Reading a nanobody interface, one mutant at a time

An arginine on one of the target's helices meets an aspartate, a glutamate and a tyrosine from the same binder loop. It belongs to a SAV-6107-like HEPN domain-containing protein from Streptomyces, and the binder is a nanobody. All structures and binding outcomes here are computed predictions, with nothing measured.

Target sequence: MAIDRLTEAHRCGRLYAALAALERLGEGAHHSLGRPGTRRQVSTEPRKHLTVHLWQAGRYLAAAARRGEGPAAAVVFRQLPDLLPLRRELPGEIRDPAERARFQEGVQEQEAAIGKALAEL

Starting nanobody: QVQLVESGGGLVQAGGSLRLSCGASGTFLTVLNAGWYRQASGKQRELVASITGSGRTKYADSVKGRFTISRDNAKNTVYLQMNSLKPEDTAVYYCKALIQIRSEADYYWGQGTQVTVSS

Co-folded model of the target and the binder:
């Protein structure tokens, strides 16, 4: 069964939000993924602009622990397994306006999930 | 840019009261959880009170029954009502909050406000 492109776009949005949260906790002021320009790049070419951050997730977790942010980073990190690409790679391009809308819905849903989890720390 | 701004500190007589406020300013932000810390001269910074998103609170033993932490989510503001103040409460009080801005989350500290309790 082929994976629905709308489902893939939504999943990319969720993955983006989780990695942006994790990067911020690990990198502090040196973060880049959450900036508007980078978000736009990811929302159109996720393979090119998001893949490196997925590879870096463990490094961000370790860096957050060194900053004293370990518990918060662990909450975010535990959500990543359900957000991993369903194919070998992330989609190369998100073109269709419907796919882009699904990406943004994924971002918003994952932001809410992270906020809910972190709020109880 | 996110700023946490404390206010309400000052000089007060023992037995008096003060209300500290910590406002979070910025766009697209949500205060997830927050706490008040204090640092007396020559001592380590210590947790005074904390509050979660659901409203669950914790207090240091030395302030239980005298201090109350609360929050107003519509204003992104956290409060510390301090009653029955003692000279031992003299310290710089700091607000700390876990703040989510769109997809990012991190802890922020205020600059601190001095509370001085005279005998």

Numbering runs sequentially along each chain, without an antibody scheme. That arginine is the target's R24. The binder's CDR3 loop reaches it and the target's E69 and E111, while CDR1 and CDR2 meet the end of the target chain, G115 to L121. Every substitution is in the binder, and each mutant is made from and compared with the parent, the best design so far.

1. Q: Does R102->N hurt predicted binding? A: Yes, badly. In the parent, this CDR3 arginine lies near the target's R39, a pairing of like charges. Asparagine removes that charge, yet the mutant cannot be placed reliably on the target. The contacts do not explain the loss.

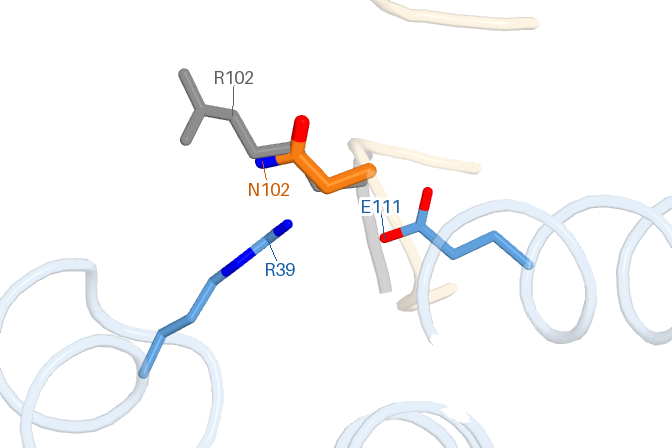
R102->N laid onto the parent's pose near target R39 and E111, with the old side chain gray, the new one orange and target residues blue. In every panel, a dashed line is a polar contact in that particular model; the text counts only contacts that most of the models share.

2. Q: Do Q100->Y and Y107->N together weaken or strengthen the modelled grip? A: They weaken it greatly. In the parent's CDR3, Q100 hydrogen-bonds to the backbone of target E111, and Y107 rests against target E69. The mutant has no dependable pose, and we cannot divide the blame between the two substitutions.

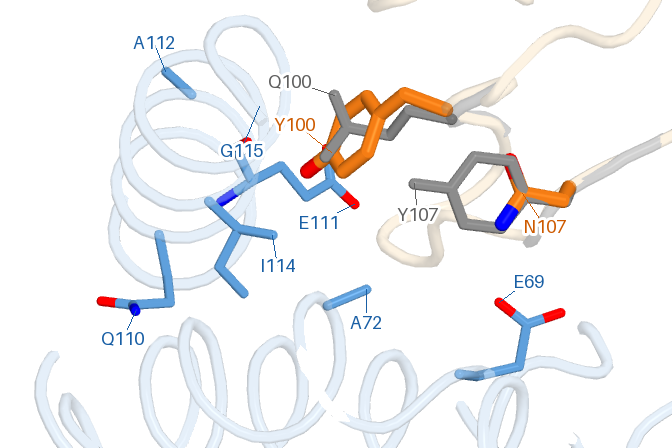
Q100->Y and Y107->N laid onto the parent's pose, with target residues including E69 and E111.

3. Q: What is the likely effect of F28->T? A: A predicted gain in binding. Neither side chain at this CDR1 position makes lasting contact with the target. Replacing a large aromatic ring with a small polar group may affect the loop's shape, but that is conjecture. This mutant becomes the parent.

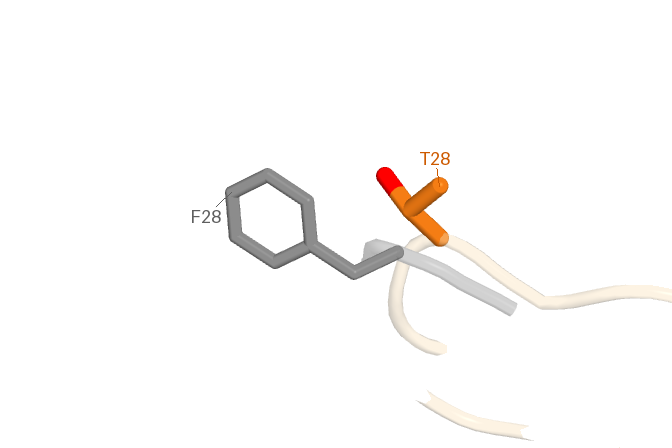
F28->T, with no target residue close enough to be drawn.

4. Q: Is G53->W expected to hurt binding? A: Yes, severely. The parent's G53 in CDR2 makes a backbone-to-backbone hydrogen bond with target A119, and with tryptophan the binder's placement becomes uncertain. Glycine allows close approach and unusual backbone angles, and the largest side chain probably interferes with one or both.

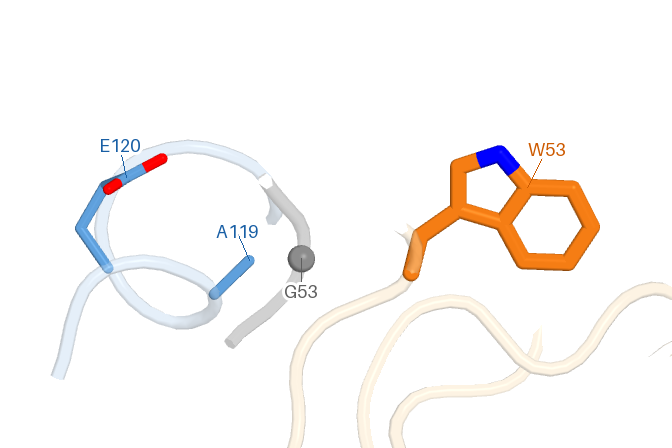
G53->W beside target A119 and E120.

5. Q: Does Y107->Q loosen or tighten the predicted hold? A: It loosens it sharply. Tyrosine lies against target E69, whereas glutamine leaves the model without a trustworthy arrangement. Glutamine could in principle hydrogen-bond to a glutamate, but that possibility seems to count for little here.

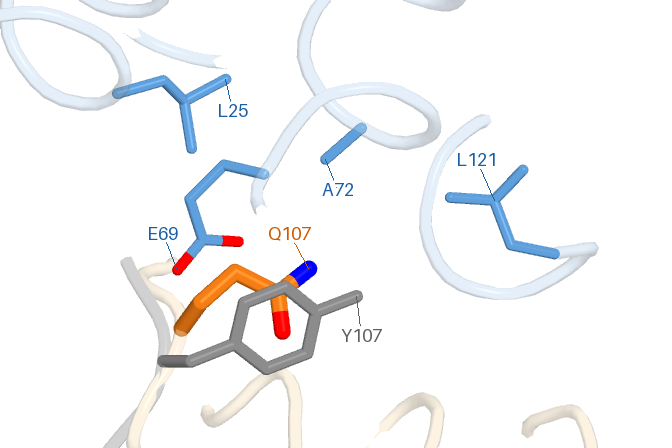
Y107->Q among target L25, E69, A72 and L121.

6. Q: What should we expect from L32->F? A: A large predicted loss in binding. The parent's L32 in CDR1 nestles against target G115, L118 and A119, and the mutant finds no convincing pose. Both side chains are hydrophobic, so a rigid ring may simply fit this helix surface less well.

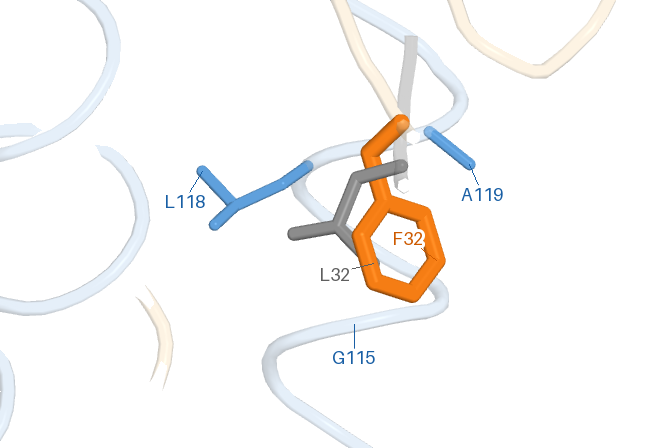
L32->F beside target G115, L118 and A119.

7. Q: Does Y107->L hurt binding in the model? A: Yes, heavily. With leucine replacing the ring that touches target E69, the complex is again poorly defined. A polar and a hydrophobic replacement have each fared badly, so polarity alone does not appear to explain this position.

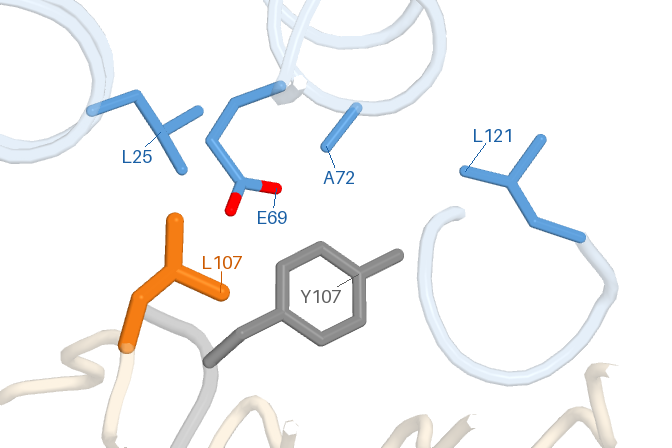
Y107->L among target L25, E69, A72 and L121.

8. Q: Does R56->I weaken or strengthen the computed grip? A: It weakens it greatly. The parent's R56 in CDR2 hydrogen-bonds to the backbone of target E120, and the mutant cannot be positioned with confidence. Isoleucine is shorter and has no side-chain donor, which plausibly costs that bond.

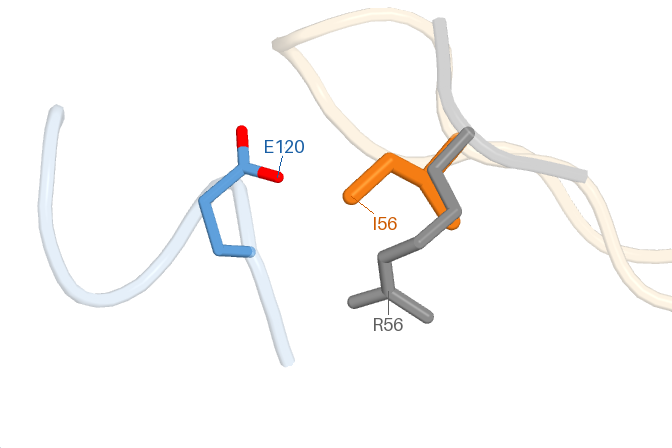
R56->I laid onto the parent's pose beside target E120.

9. Q: What is the likely effect of T52->H? A: A steep fall in predicted binding. The parent's T52 in CDR2 both touches and hydrogen-bonds to target E120, while histidine yields no reliable complex. Histidine can form hydrogen bonds too, so its bulk or geometry is the likelier problem.

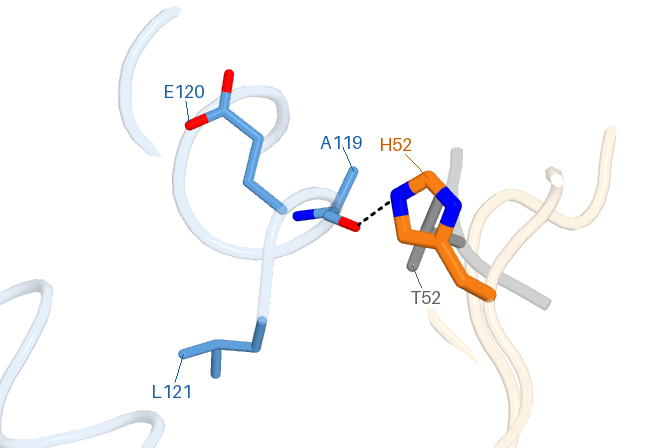
T52->H near target A119, E120 and L121.

10. Q: Is R56->N predicted to hurt binding? A: Yes, by a wide margin. The bond to the backbone of target E120 disappears, asparagine makes no persistent contact, and the binder shifts. Taken with isoleucine, this suggests that the position needs arginine's reach, its charge or both.

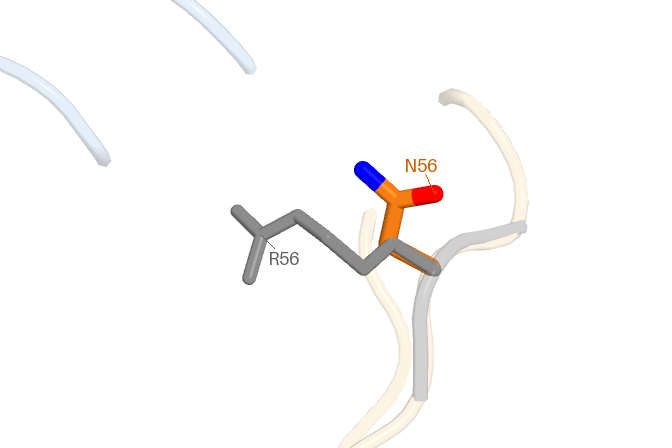
R56->N with the parent laid onto the mutant's pose and no target residue close enough to be drawn.

11. Q: Does A105->V weaken or strengthen the modelled grip? A: It strengthens it. Alanine in CDR3 only grazes target R24, L25 and L118, whereas valine sits against L118. Its extra methyl groups probably fill spare room beside that hydrophobic side chain. This mutant becomes the parent.

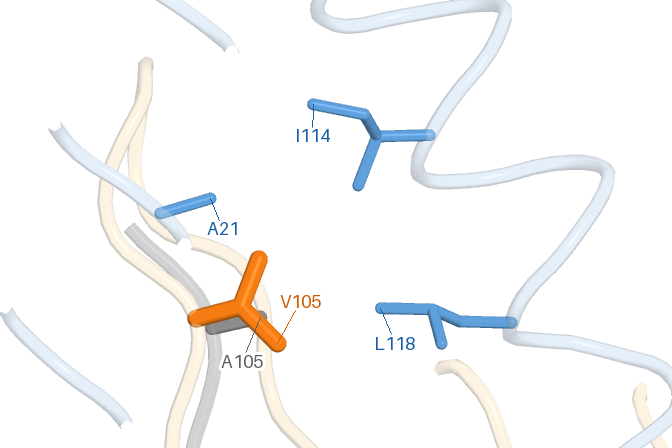
A105->V among target A21, I114 and L118.

12. Q: What is S103->R likely to do? A: It causes a large predicted loss in binding. Serine in CDR3 touches target A17 and hydrogen-bonds to target E111 and the backbone of A21. Arginine gains a salt bridge to E111 and wider contact, but gives up the A21 bond and approaches the target's positive R39. Binder E104 also loses its packing against target G34, and binder D106 against R24. The new salt bridge apparently cannot pay for a disturbed loop.

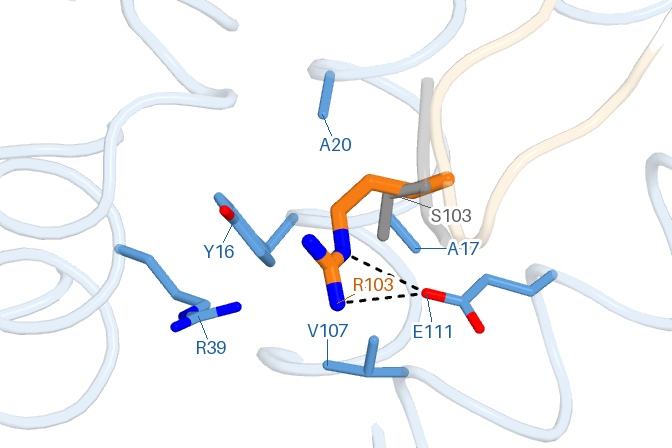
S103->R among target Y16, A17, A20, R39, V107 and E111.

13. Q: Do Y107->A and Y108->F together hurt predicted binding? A: No, they help. Alanine still touches target E69, while phenylalanine lacks tyrosine's hydrogen bond to target R24 and only brushes it. Elsewhere, binder K96 gains a salt bridge to E69, binder L98 reaches target A72, and binder V105 reaches target L25. Binder D106 no longer lies close to the like charge of E69. CDR3 may be settling into room that glutamine or leucine at 107 would not leave, but neither substitution is tested alone. The double mutant becomes the parent.

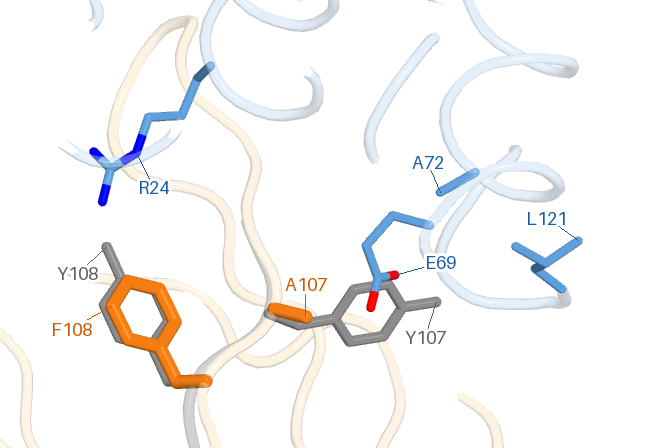
Y107->A and Y108->F near target R24, E69, A72 and L121.

14. Q: On this parent, does L32->F loosen or tighten the predicted hold? A: It loosens it, though less drastically than before. Phenylalanine keeps leucine's contacts with target G115, L118 and A119. However, binder N33 loses its bond to the L118 backbone, binder T52 lets go of target E120, and binder R102 comes near the like charge of target R39. The ring seems to fit at its neighbours' expense.

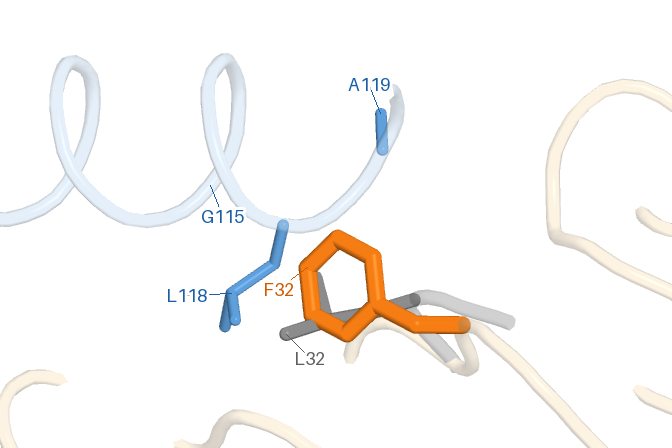
L32->F beside target G115, L118 and A119.

15. Q: What is the likely effect of L98->D with D106->N? A: A large predicted loss in binding. In the parent, L98 lies against target A72 and L118, and D106 forms salt bridges with target R24 and R67. The mutant has no credible pose. Putting charge on a hydrophobic patch and removing it beside the arginines could each be responsible.

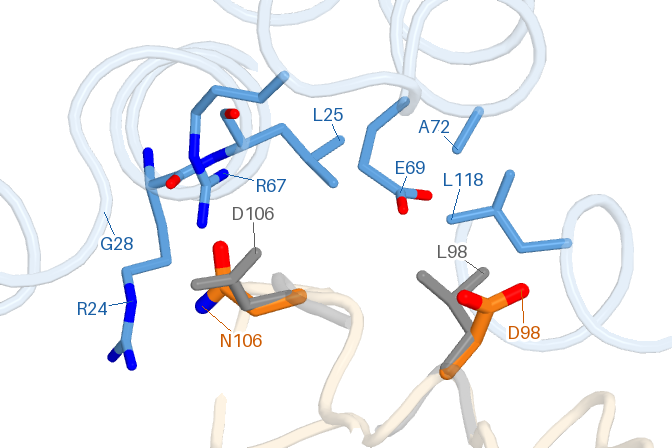
L98->D and D106->N laid onto the parent's pose, with target residues including R24, R67, A72 and L118.

16. Q: Do L32->M and D106->S together hurt modelled binding? A: Yes, badly. Methionine keeps target G115 and L118 but misses A119. Serine touches and hydrogen-bonds to target R24 but cannot replace aspartate's salt bridges. Binder S54 gains a backbone bond to A119, while binder N33 and T52 lose their bonds to target L118 and E120. With both regions changed, neither substitution can be singled out.

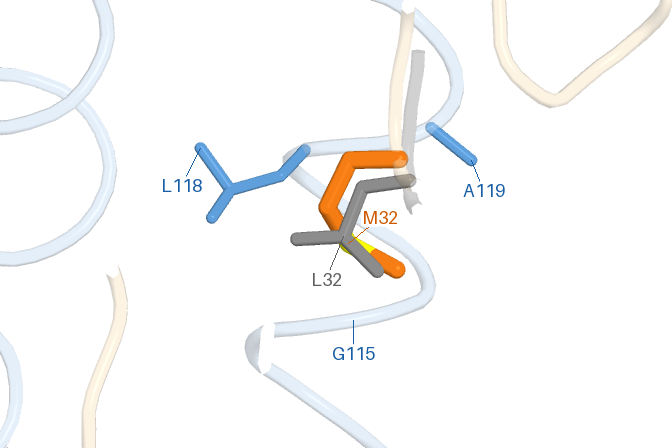
L32->M beside target G115, L118 and A119.

17. Q: Does N33->Y weaken or strengthen the computed grip? A: It weakens it. Asparagine in CDR1 hydrogen-bonds to the backbone of target L118, whereas tyrosine finds no steady partner. Binder L32 also loses target A119, and binder T52 loses target E120. A compact amide probably lets both loops sit close to the helix end.

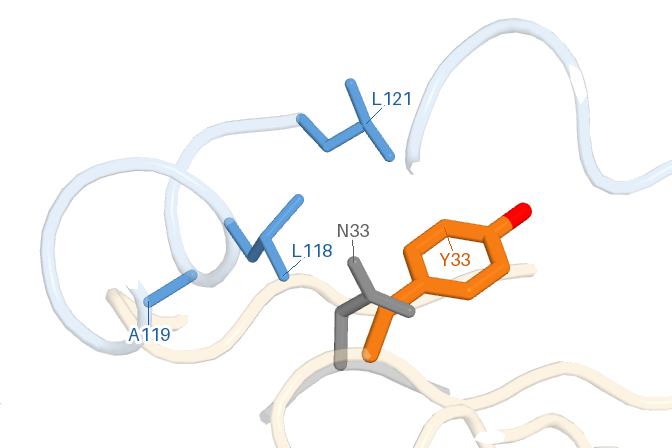
N33->Y near target L118, A119 and L121.

18. Q: What should we expect from F108->W? A: No real change in predicted binding. Either ring only skims target R24, and binder L98 loses its contact with target A72 at no evident cost. The larger ring seems to offer nothing at this edge of the interface, and the parent stays.

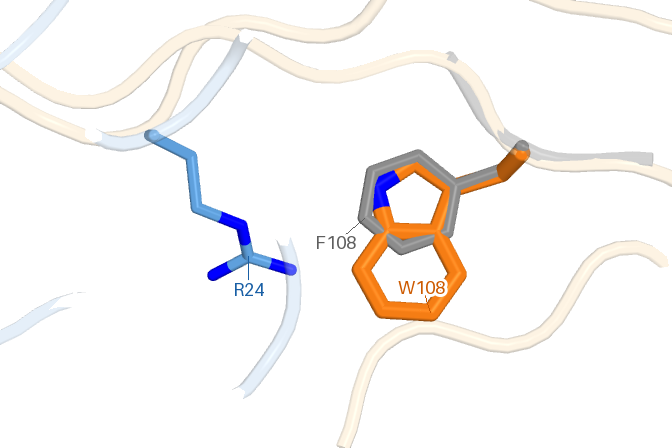
F108->W beside target R24.

The best design carries F28->T, A105->V, Y107->A and Y108->F. Its modelled interface is confident, and it is predicted to bind far better than the starting nanobody.

Final nanobody: QVQLVESGGGLVQAGGSLRLSCGASGTTLTVLNAGWYRQASGKQRELVASITGSGRTKYADSVKGRFTISRDNAKNTVYLQMNSLKPEDTAVYYCKALIQIRSEVDAFWGQGTQVTVSS

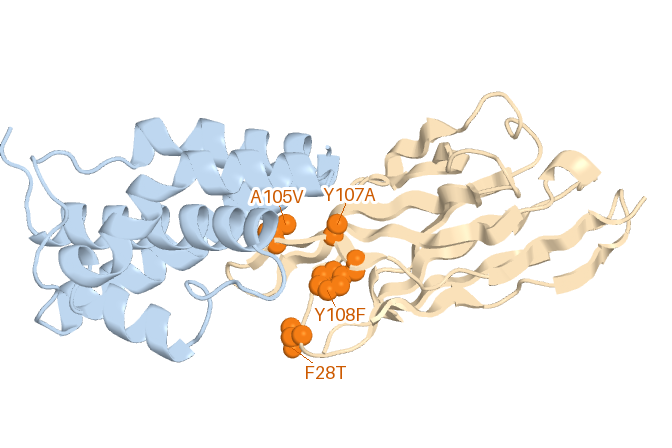
The whole final complex, with the target pale blue, the binder pale orange and side chains that differ from the start as orange spheres.

So what does this target want? At its last helix, from G115 to E120, the predictions favor a close fit from the binder: leucine at 32, glycine at 53, compact hydrogen-bonding side chains at 33 and 52, and a long arginine at 56. Binder S54 adds bonding to target E120.

In CDR3, they favor valine at 105 against target A21, L25 and L118, and a small serine at 103 beside target E111. The best model also keeps hydrophobic L98 on target A72 and L118, Q100 at the E111 backbone, acidic E104 and D106 at target R24, and basic K96 at target E69, although none of these is varied alone. Alanine at 107 and phenylalanine at 108 are favored as a pair. Threonine at 28 and arginine at 102 are preferred for reasons the contacts do not reveal.

The predictions argue against added bulk at 32, 33, 52, 53 and 103, against shortening R56, and against substitutions that gain one attractive contact while loosening those around it.